# Substitutions in a minibinder against an Alicyclobacillus 4'-phosphopantetheinyl transferase

The binder covered a mixed surface on a 4'-phosphopantetheinyl transferase superfamily protein from Alicyclobacillus, where helices bearing aromatic side chains adjoined charged strands and loops. The structures and binding effects described here all came from computational prediction, not from experiment.

Target sequence: MELYIMDNYDPHIHRTQGIVPIVFRNFYGQDVSLEKLPAGKPKIRESLGFDFNISHADKMMICGVTRHGMIGVDIEKVTNIDVSIASEFLTHEERHFLMRNGNGNVDDFFRLWTLKEAFVKAIGTGITDDLKAIQFDESVLHQASFSLKEWHFRTLMLGNYRVSICTSEPQDELRFIPLAL

Starting binder, 75 residues: DLQLARMLFVHFLRPVMSEEDAHLRFDELVRDYLASGDVEAVVRRYFEAARGPASEEHVRRAVEILLRAVERARR

The two are predicted to dock like this:
Amino acid sequence: MELYIMDNYDPHIHRTQGIVPIVFRNFYGQDVSLEKLPAGKPKIRESLGFDFNISHADKMMICGVTRHGMIGVDIEKVTNIDVSIASEFLTHEERHFLMRNGNGNVDDFFRLWTLKEAFVKAIGTGITDDLKAIQFDESVLHQASFSLKEWHFRTLMLGNYRVSICTSEPQDELRFIPLAL
Amino acid sequence: DLQLARMLFVHFLRPVMSEEDAHLRFDELVRDYLASGDVEAVVRRYFEAARGPASEEHVRRAVEILLRAVERARR
Repeated sequence: MELYIMDNYDPHIHRTQGIVPIVFRNFYGQDVSLEKLPAGKPKIRESLGFDFNISHADKMMICGVTRHGMIGVDIEKVTNIDVSIASEFLTHEERHFLMRNGNGNVDDFFRLWTLKEAFVKAIGTGITDDLKAIQFDESVLHQASFSLKEWHFRTLMLGNYRVSICTSEPQDELRFIPLAL
Repeated sequence: DLQLARMLFVHFLRPVMSEEDAHLRFDELVRDYLASGDVEAVVRRYFEAARGPASEEHVRRAVEILLRAVERARR
């Protein structure tokens, strides 16, 4: 499984319709086009057995690609947001262990948020608006890699950005590939 | 505190627009809010323009998210 990383993301230059075909040609030898969907997860039109997902925050863009099942990715810049407001979208148990010691830890919040977003994006079917559809245990606050039911998760920091990945199948090694575009 | 508002906006509008488009729409929305000062009117105009088959729940949540962000920015 590959994670392509751009650290000079500019939304006026770097559009998904332009970037994804370049990634597939350069790294997989495949000419692809994207379905023009009004909403939801962008999809490759060609049936090639790949899945991909894109996320960006501030100047960072990531593109995850797998040959085995579905993938969702999410990236957020870790900043001092008001965790008490954001935690309203977590499950009751997650809110409880996140807020146990007062205002909640922002790094723990961004870990939970990006894990949930990666899950929602991996299922990719429009049943995507309920962050409470998956319940994480407090143990995920200390794990970089874990499984929950059939879903496989990885989470890491890239500088001050939290990145999470969810796949529907077990994956081989995660390779990080810089994009210079 | 616009980052939290953006995160929530992009999440809740995913069923009705691409994530990429939601980010661009959020930027337009913030710009128009700073110019007019009427958060609710701006959100309603942009949500209606973005449409597709958006539910009233998605509209209500987007309005709530932006109003909370604006309220906190004024403190």

At the outset, binder helix 1 lay against the target's Phe89, Phe109, Phe110 and Trp113, while helix 2 reached the target's Arg15, His56 and Lys121. Each variant was made from, and compared with, the best design so far, called the working design. All substitutions were in the binder.

## Arg72Glu

Arg72, in helix 4, had no persistent contact with the target. Reversing its charge was predicted to be neutral, and the change was not kept. Glutamate found no partner either.

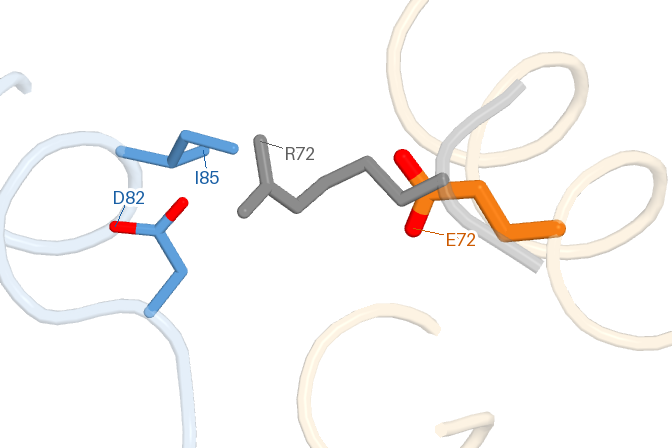
Arg72Glu near target Asp82 and Ile85, with the old side chain gray, the new one orange and target residues blue. These views use one predicted model apiece and draw its polar contacts as dashes; a bond that most other predictions lack is treated as absent in the text.

## Leu4Ala, Leu24Glu and Arg72Gln

Leu4 in helix 1 rested on the target's Ile81 and Ala86, Leu24 in helix 2 grazed its Pro11 and Arg15, and Arg72 was free. The three substitutions were predicted to be tolerated but were not retained. Ala4 met target Ile85, Glu24 formed a salt bridge with target Arg15, and Gln72 brushed target Asp82, without net benefit.

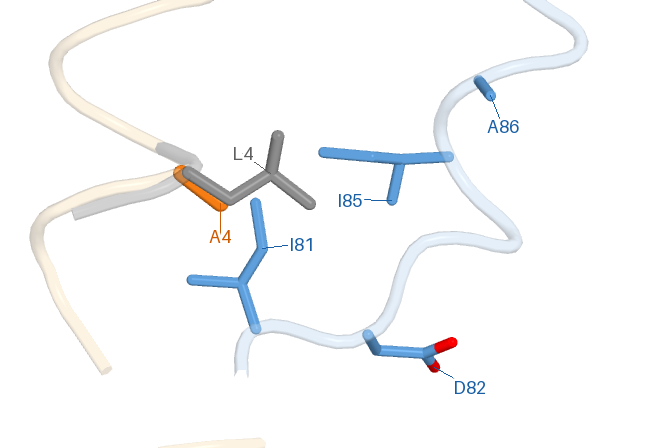
Leu4Ala beside target Ile81, Ile85 and Ala86.

## Pro15Arg

Pro15, in helix 1, lay against the target's Asp129. Arginine was predicted to be advantageous, and this variant became the working design. Arg15 hydrogen-bonded to the backbone of target Thr128, while binder His11 and Phe12 lost contact with target Asp129 and Phe89, respectively. The longer side chain's reach to a backbone acceptor may have helped in this background.

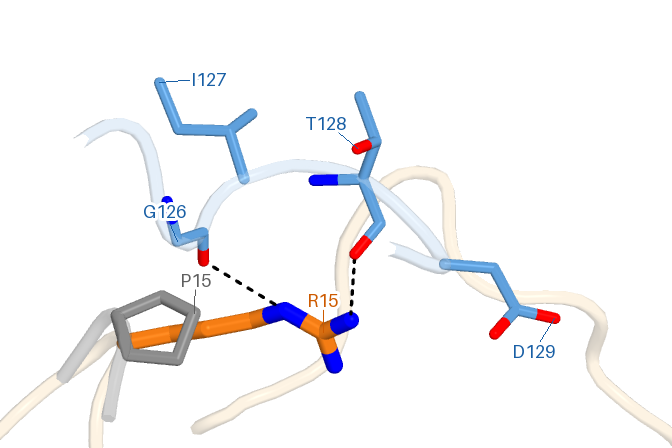
Pro15Arg beside the target loop from Gly126 to Asp129.

## Met7Arg, Arg14Ala and Arg15His

In helix 1, Met7 nestled among the target's Glu76, Phe109, Phe110 and Trp113. Arg14 paired with target Glu117 and leaned on Lys121, and Arg15 bonded to target Thr128. Replacing all three was predicted to be severely damaging, so the variant was discarded. Arg7 formed salt bridges with target Asp74 and Glu76 but left both phenylalanines. Ala14 offered only a backbone hydrogen bond to target Gly40, His15 made faint contacts, and binder His11 lost its packing on target Trp113 and Glu117. The new charge pairs apparently could not offset these combined losses.

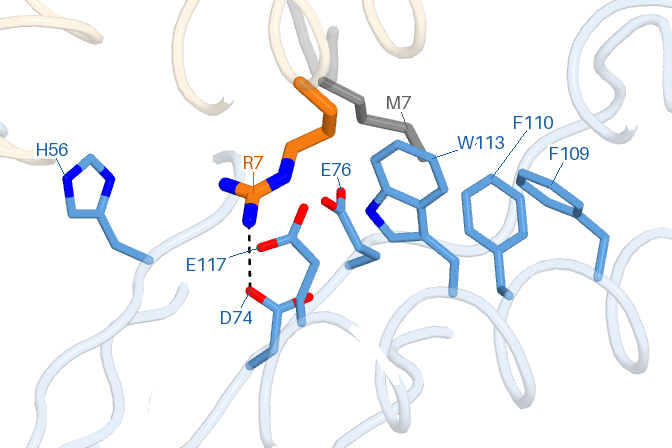
Met7Arg among target Asp74, Glu76, Phe109, Phe110 and Trp113.

## Leu4Ala, Met7Arg and Ser18Pro

Leu4 touched target Ala86, Met7 occupied its aromatic pocket, and the loop residue Ser18 shared a backbone hydrogen bond with target Pro38. This combination was predicted to be highly damaging and was rejected. The binder could not be placed reliably, so new contacts were unknown. A charge in the pocket or proline's lack of an amide hydrogen could have contributed.

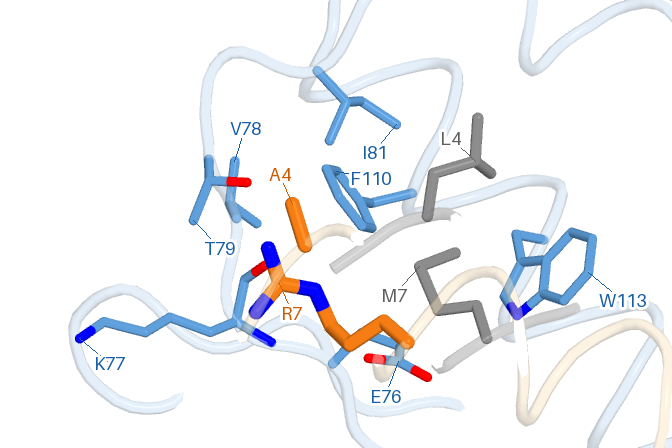
Met7Arg and Leu4Ala laid onto the earlier design's pose, near target Glu76, Ile81, Phe110 and Trp113.

## Arg25Gln, Phe47Tyr and Pro53Gly

Arg25 in helix 2 and Phe47 in helix 3 had no lasting target contacts, whereas Pro53, also in helix 3, pressed on target Ile127 and Thr128. The prediction for the set was advantageous, and all three entered the working design. Gln25 and Tyr47 remained free, Gly53 only skimmed target Asp129, and binder Ala62 left target Phe89. These contacts did not explain the gain.

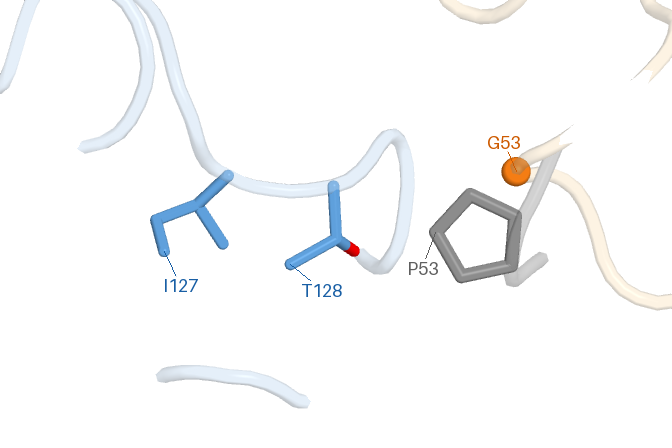
Pro53Gly beside target Ile127 and Thr128.

## Ala50Leu and Val70Ile

Neither Ala50 in helix 3 nor Val70 in helix 4 engaged the target. Enlarging both was predicted to be advantageous, and the pair was carried forward. The new residues also stayed off the target, and binder His58 lost contact with target Lys132. Improved packing within the binder was a possible, unconfirmed explanation.

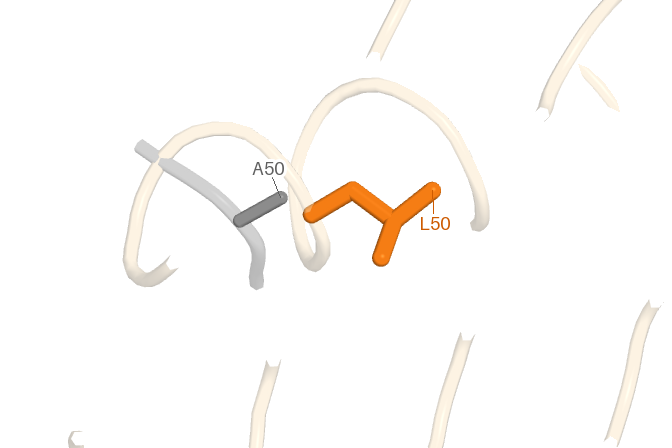
Ala50Leu, with the old binder laid onto the new pose and no target residue close enough to draw.

## Val16Trp

Val16, in helix 1, lightly touched target Pro38 and Ala39. Tryptophan was predicted to be damaging and was not adopted. It made the same marginal contacts, while binder Glu20 gained a hydrogen bond to target Thr16. The contacts left the loss unexplained, although the rigid ring may have fitted poorly.

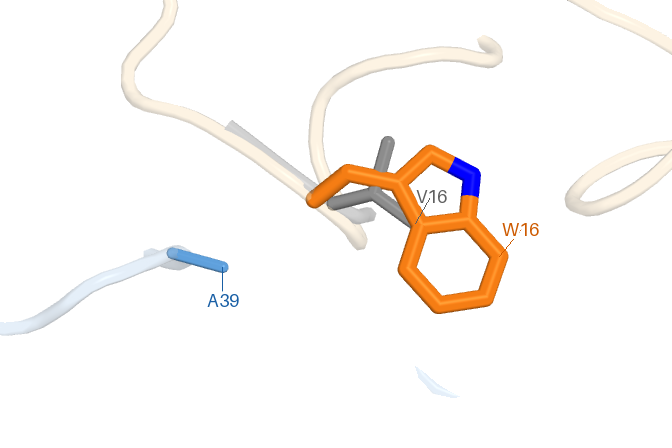
Val16Trp beside target Ala39.

## Phe12Tyr, Arg15Ala and Leu24Ala

Phe12 in helix 1 lay on target Phe89, and Leu24 grazed target Pro11. Binder Arg15 by now only skimmed target Ala39 and the loop around Asp129. The substitutions were predicted to be tolerated, leaving the working design unchanged. Tyr12 turned to target Asp129, Ala15 brushed target Ala39 and Gly126, and Ala24 lost contact, suggesting that none of the original side chains was indispensable.

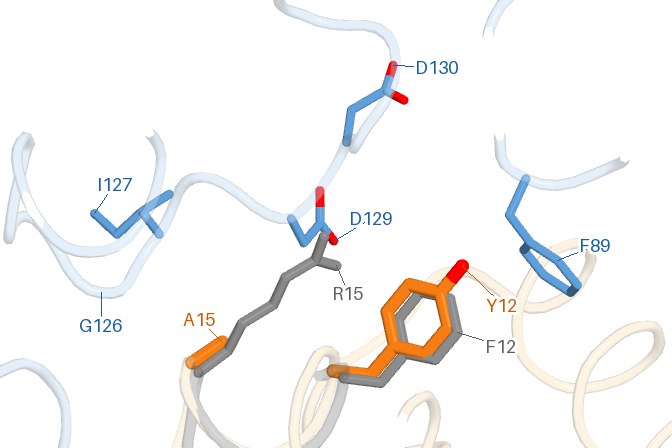
Arg15Ala and Phe12Tyr near target Phe89, Gly126 and Asp129.

## Met17Arg

The loop residue Met17 sat loosely beside target Pro38, Ala39 and Gly40. Arginine, predicted to be neutral, was not kept. It retained these slight contacts, as might be expected at an interface edge, although binder Leu8 and Arg61 lost their packing on target Trp113 and Phe89, respectively.

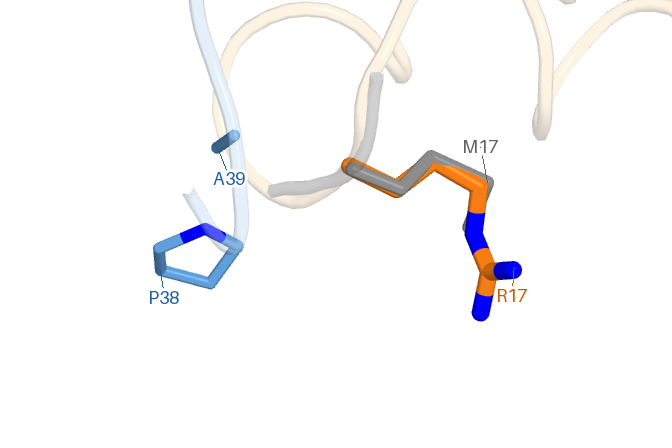
Met17Arg beside target Pro38 and Ala39.

## Met7Phe and Leu24Val

Met7 spanned target Glu76 and the aromatic pocket, while Leu24 just reached target Pro11. The pair was predicted to be strongly damaging and was dropped. Phe7 kept the aromatic contacts but lost target Glu76, and Val24 touched nothing. The binder shifted, breaking the hydrogen bonds from its Gln3 to target Lys77 and Thr79. A rigid ring probably could not follow the pocket as flexible methionine did, though it was not tested alone.

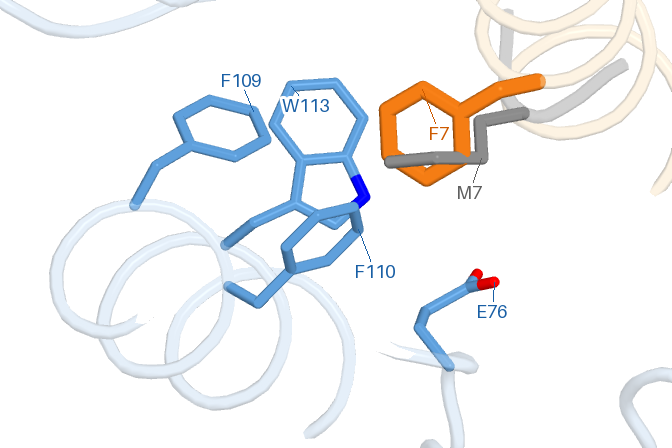
Met7Phe among target Glu76, Phe109, Phe110 and Trp113.

## Val16Met

Val16 was again in light contact with target Pro38 and Ala39. Methionine was predicted to be tolerated, and valine stayed. The contacts were unchanged, so flexibility may have let methionine fit where tryptophan had not.

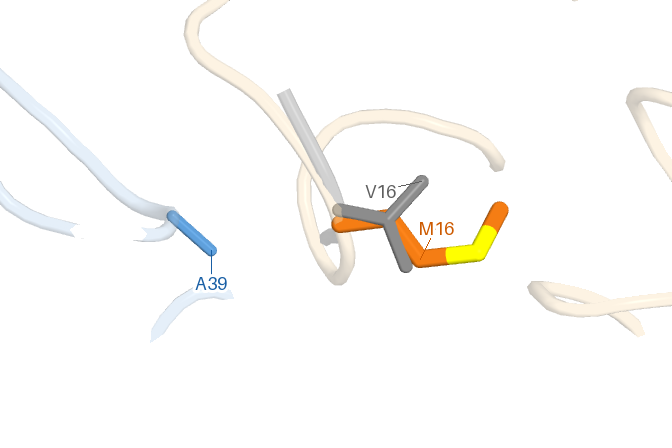
Val16Met beside target Ala39.

## Leu8Tyr, Glu20Lys and Arg68Ala

Leu8 in helix 1 packed against target Phe89 and Trp113. Glu20 in helix 2 lay against target Arg15 and hydrogen-bonded to the Thr16 backbone, and Arg68 in helix 4 covered target Ile85. Together the changes were predicted to be very damaging, and none was retained. Tyr8 kept both aromatic partners, but Lys20 made only glancing contacts and Ala68 none. Binder Arg61 and Ile65 also left target Phe89. Crowding by tyrosine, charge reversal near an arginine and lost helix 4 packing were all plausible causes.

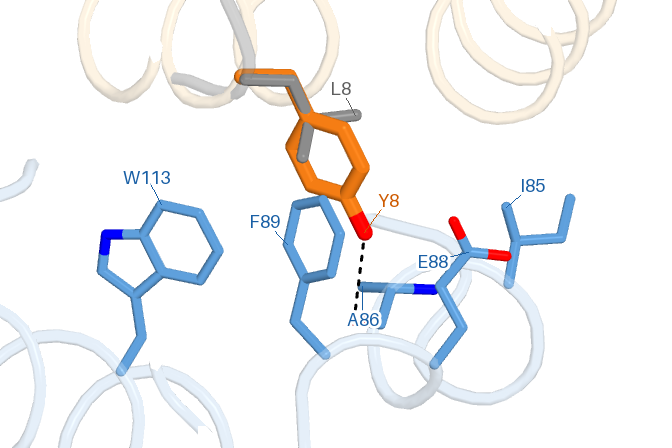
Leu8Tyr near target Ile85, Phe89 and Trp113.

## Arg15His

Binder Arg15 loosely bordered target Ala39 and the loop from Gly126 to Asp130. Histidine alone was predicted to be neutral and was not taken up. It settled against target Gly126. This suggested that the earlier triple variant containing it had suffered mainly from its changes at positions 7 and 14.

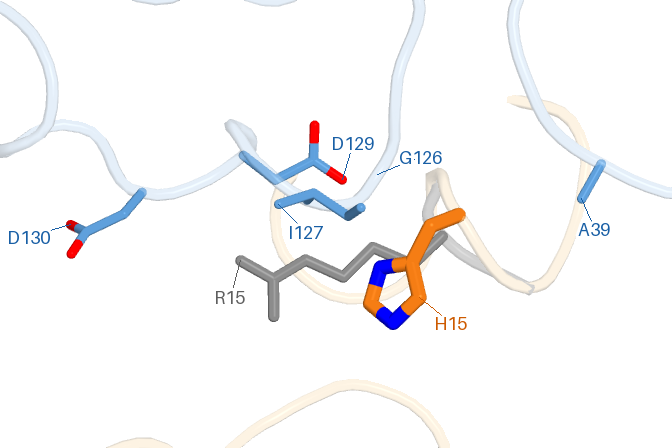
Arg15His near target Ala39, Gly126 and Asp129.

## Arg15Pro and Gln25Arg

Binder Arg15 had the same loose contacts, and Gln25 had none. Restoring both starting residues was predicted to be tolerated, and the working design stood. Pro15 rested on target Gly126, and Arg25 remained free. Arginine's earlier advantage at position 15 therefore seemed to depend on the surrounding design.

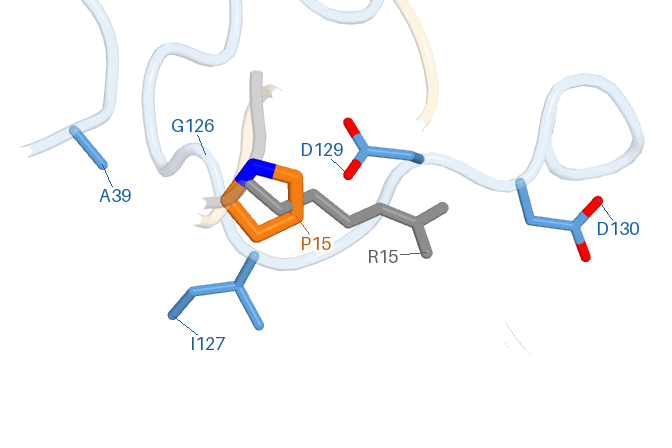
Arg15Pro near target Ala39, Gly126 and Asp129.

## Arg61Lys

Arg61, in helix 4, formed a salt bridge with target Glu88 and lay across Phe89. The predicted effect of lysine was neutral, so arginine remained. Lys61 preserved both interactions, presumably because it also carries a positive charge on a long aliphatic chain.

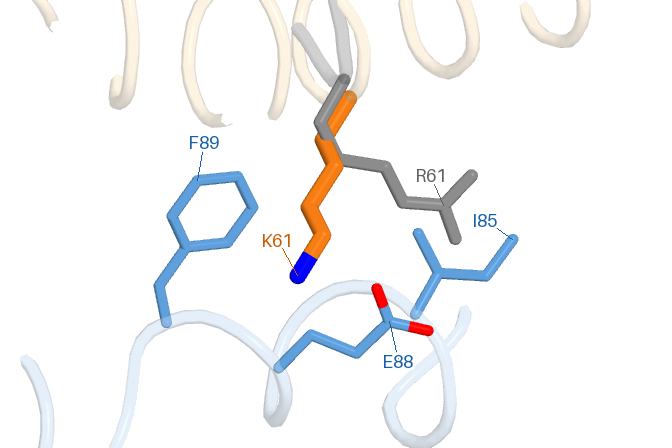
Arg61Lys beside target Glu88 and Phe89.

## Leu8Gly and Leu24Phe

Leu8 bridged target Phe89 and Trp113, whereas Leu24 hardly reached target Pro11. This variant was predicted to be severely damaging and was set aside. Phe24 gained packing on target Pro11 and Arg15, but Gly8 scarcely touched either aromatic residue, and binder Arg61 left target Phe89. Glycine was the likelier cause, since it removes nonpolar surface and tends to destabilize helices.

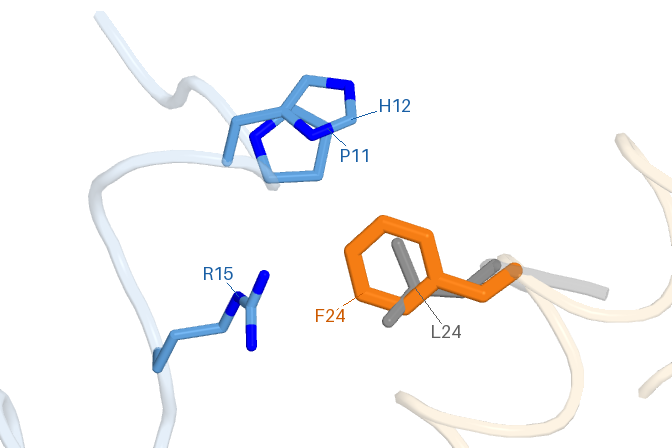
Leu24Phe beside target Pro11, His12 and Arg15.

## Met7Glu

Met7 filled the space between target Glu76, Phe109, Phe110 and Trp113. Glutamate alone was predicted to be highly damaging and was rejected. It lost all the aromatic contacts and sat against the like charge of target Glu76, while binder Gln3 and His11 left target Phe110 and Trp113, respectively. Repulsion and lost hydrophobic packing probably outweighed new polar contacts from binder Arg15 and Glu20.

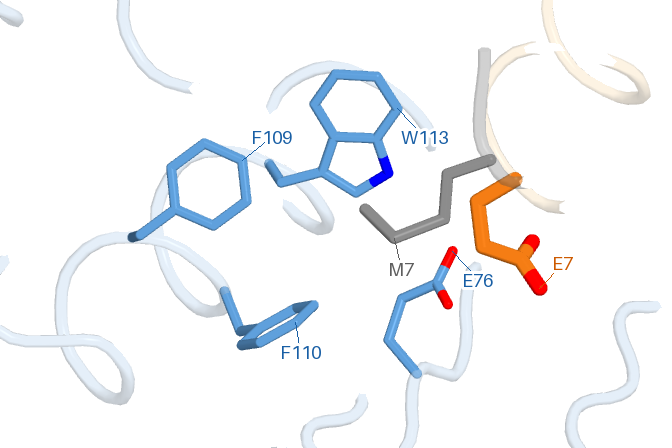
Met7Glu among target Glu76, Phe109, Phe110 and Trp113.

## What the target favored

The best design carried Pro15Arg, Arg25Gln, Phe47Tyr, Ala50Leu, Pro53Gly and Val70Ile. Its interface was confidently modelled, and it was predicted to be a large improvement on the start.

Final binder: DLQLARMLFVHFLRRVMSEEDAHLQFDELVRDYLASGDVEAVVRRYYEALRGGASEEHVRRAVEILLRAIERARR

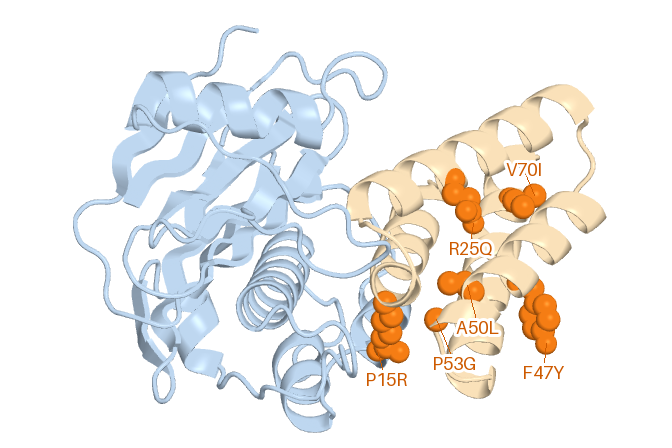
The final complex, with the target pale blue, the binder pale orange and side chains differing from the start as orange spheres.

The predictions favored a flexible, nonpolar methionine at binder position 7, against target Phe109, Phe110 and Trp113, and leucine at position 8, against Phe89 and Trp113. Polar contacts surrounded this core, although their individual contributions were not isolated. Binder Gln3 bonded to target Lys77 and Thr79, His11 and Arg14 to target Glu117, Glu19 to target Lys121, and Glu20 to the target Thr16 backbone. In helix 4, a long basic residue at position 61 suited target Glu88 and Phe89, while Ile65 and Arg68 covered target Ile85.

Binder positions 15, 17, 24 and 72 were comparatively permissive, and the later predicted gains came from combined changes largely away from the interface. The predictions argued most clearly against glutamate at position 7 and, less strongly, tryptophan at 16. From combined variants, they also disfavored arginine or phenylalanine at 7, glycine or tyrosine at 8, and removing the charge pairing at 14 or reversing the charge at 20.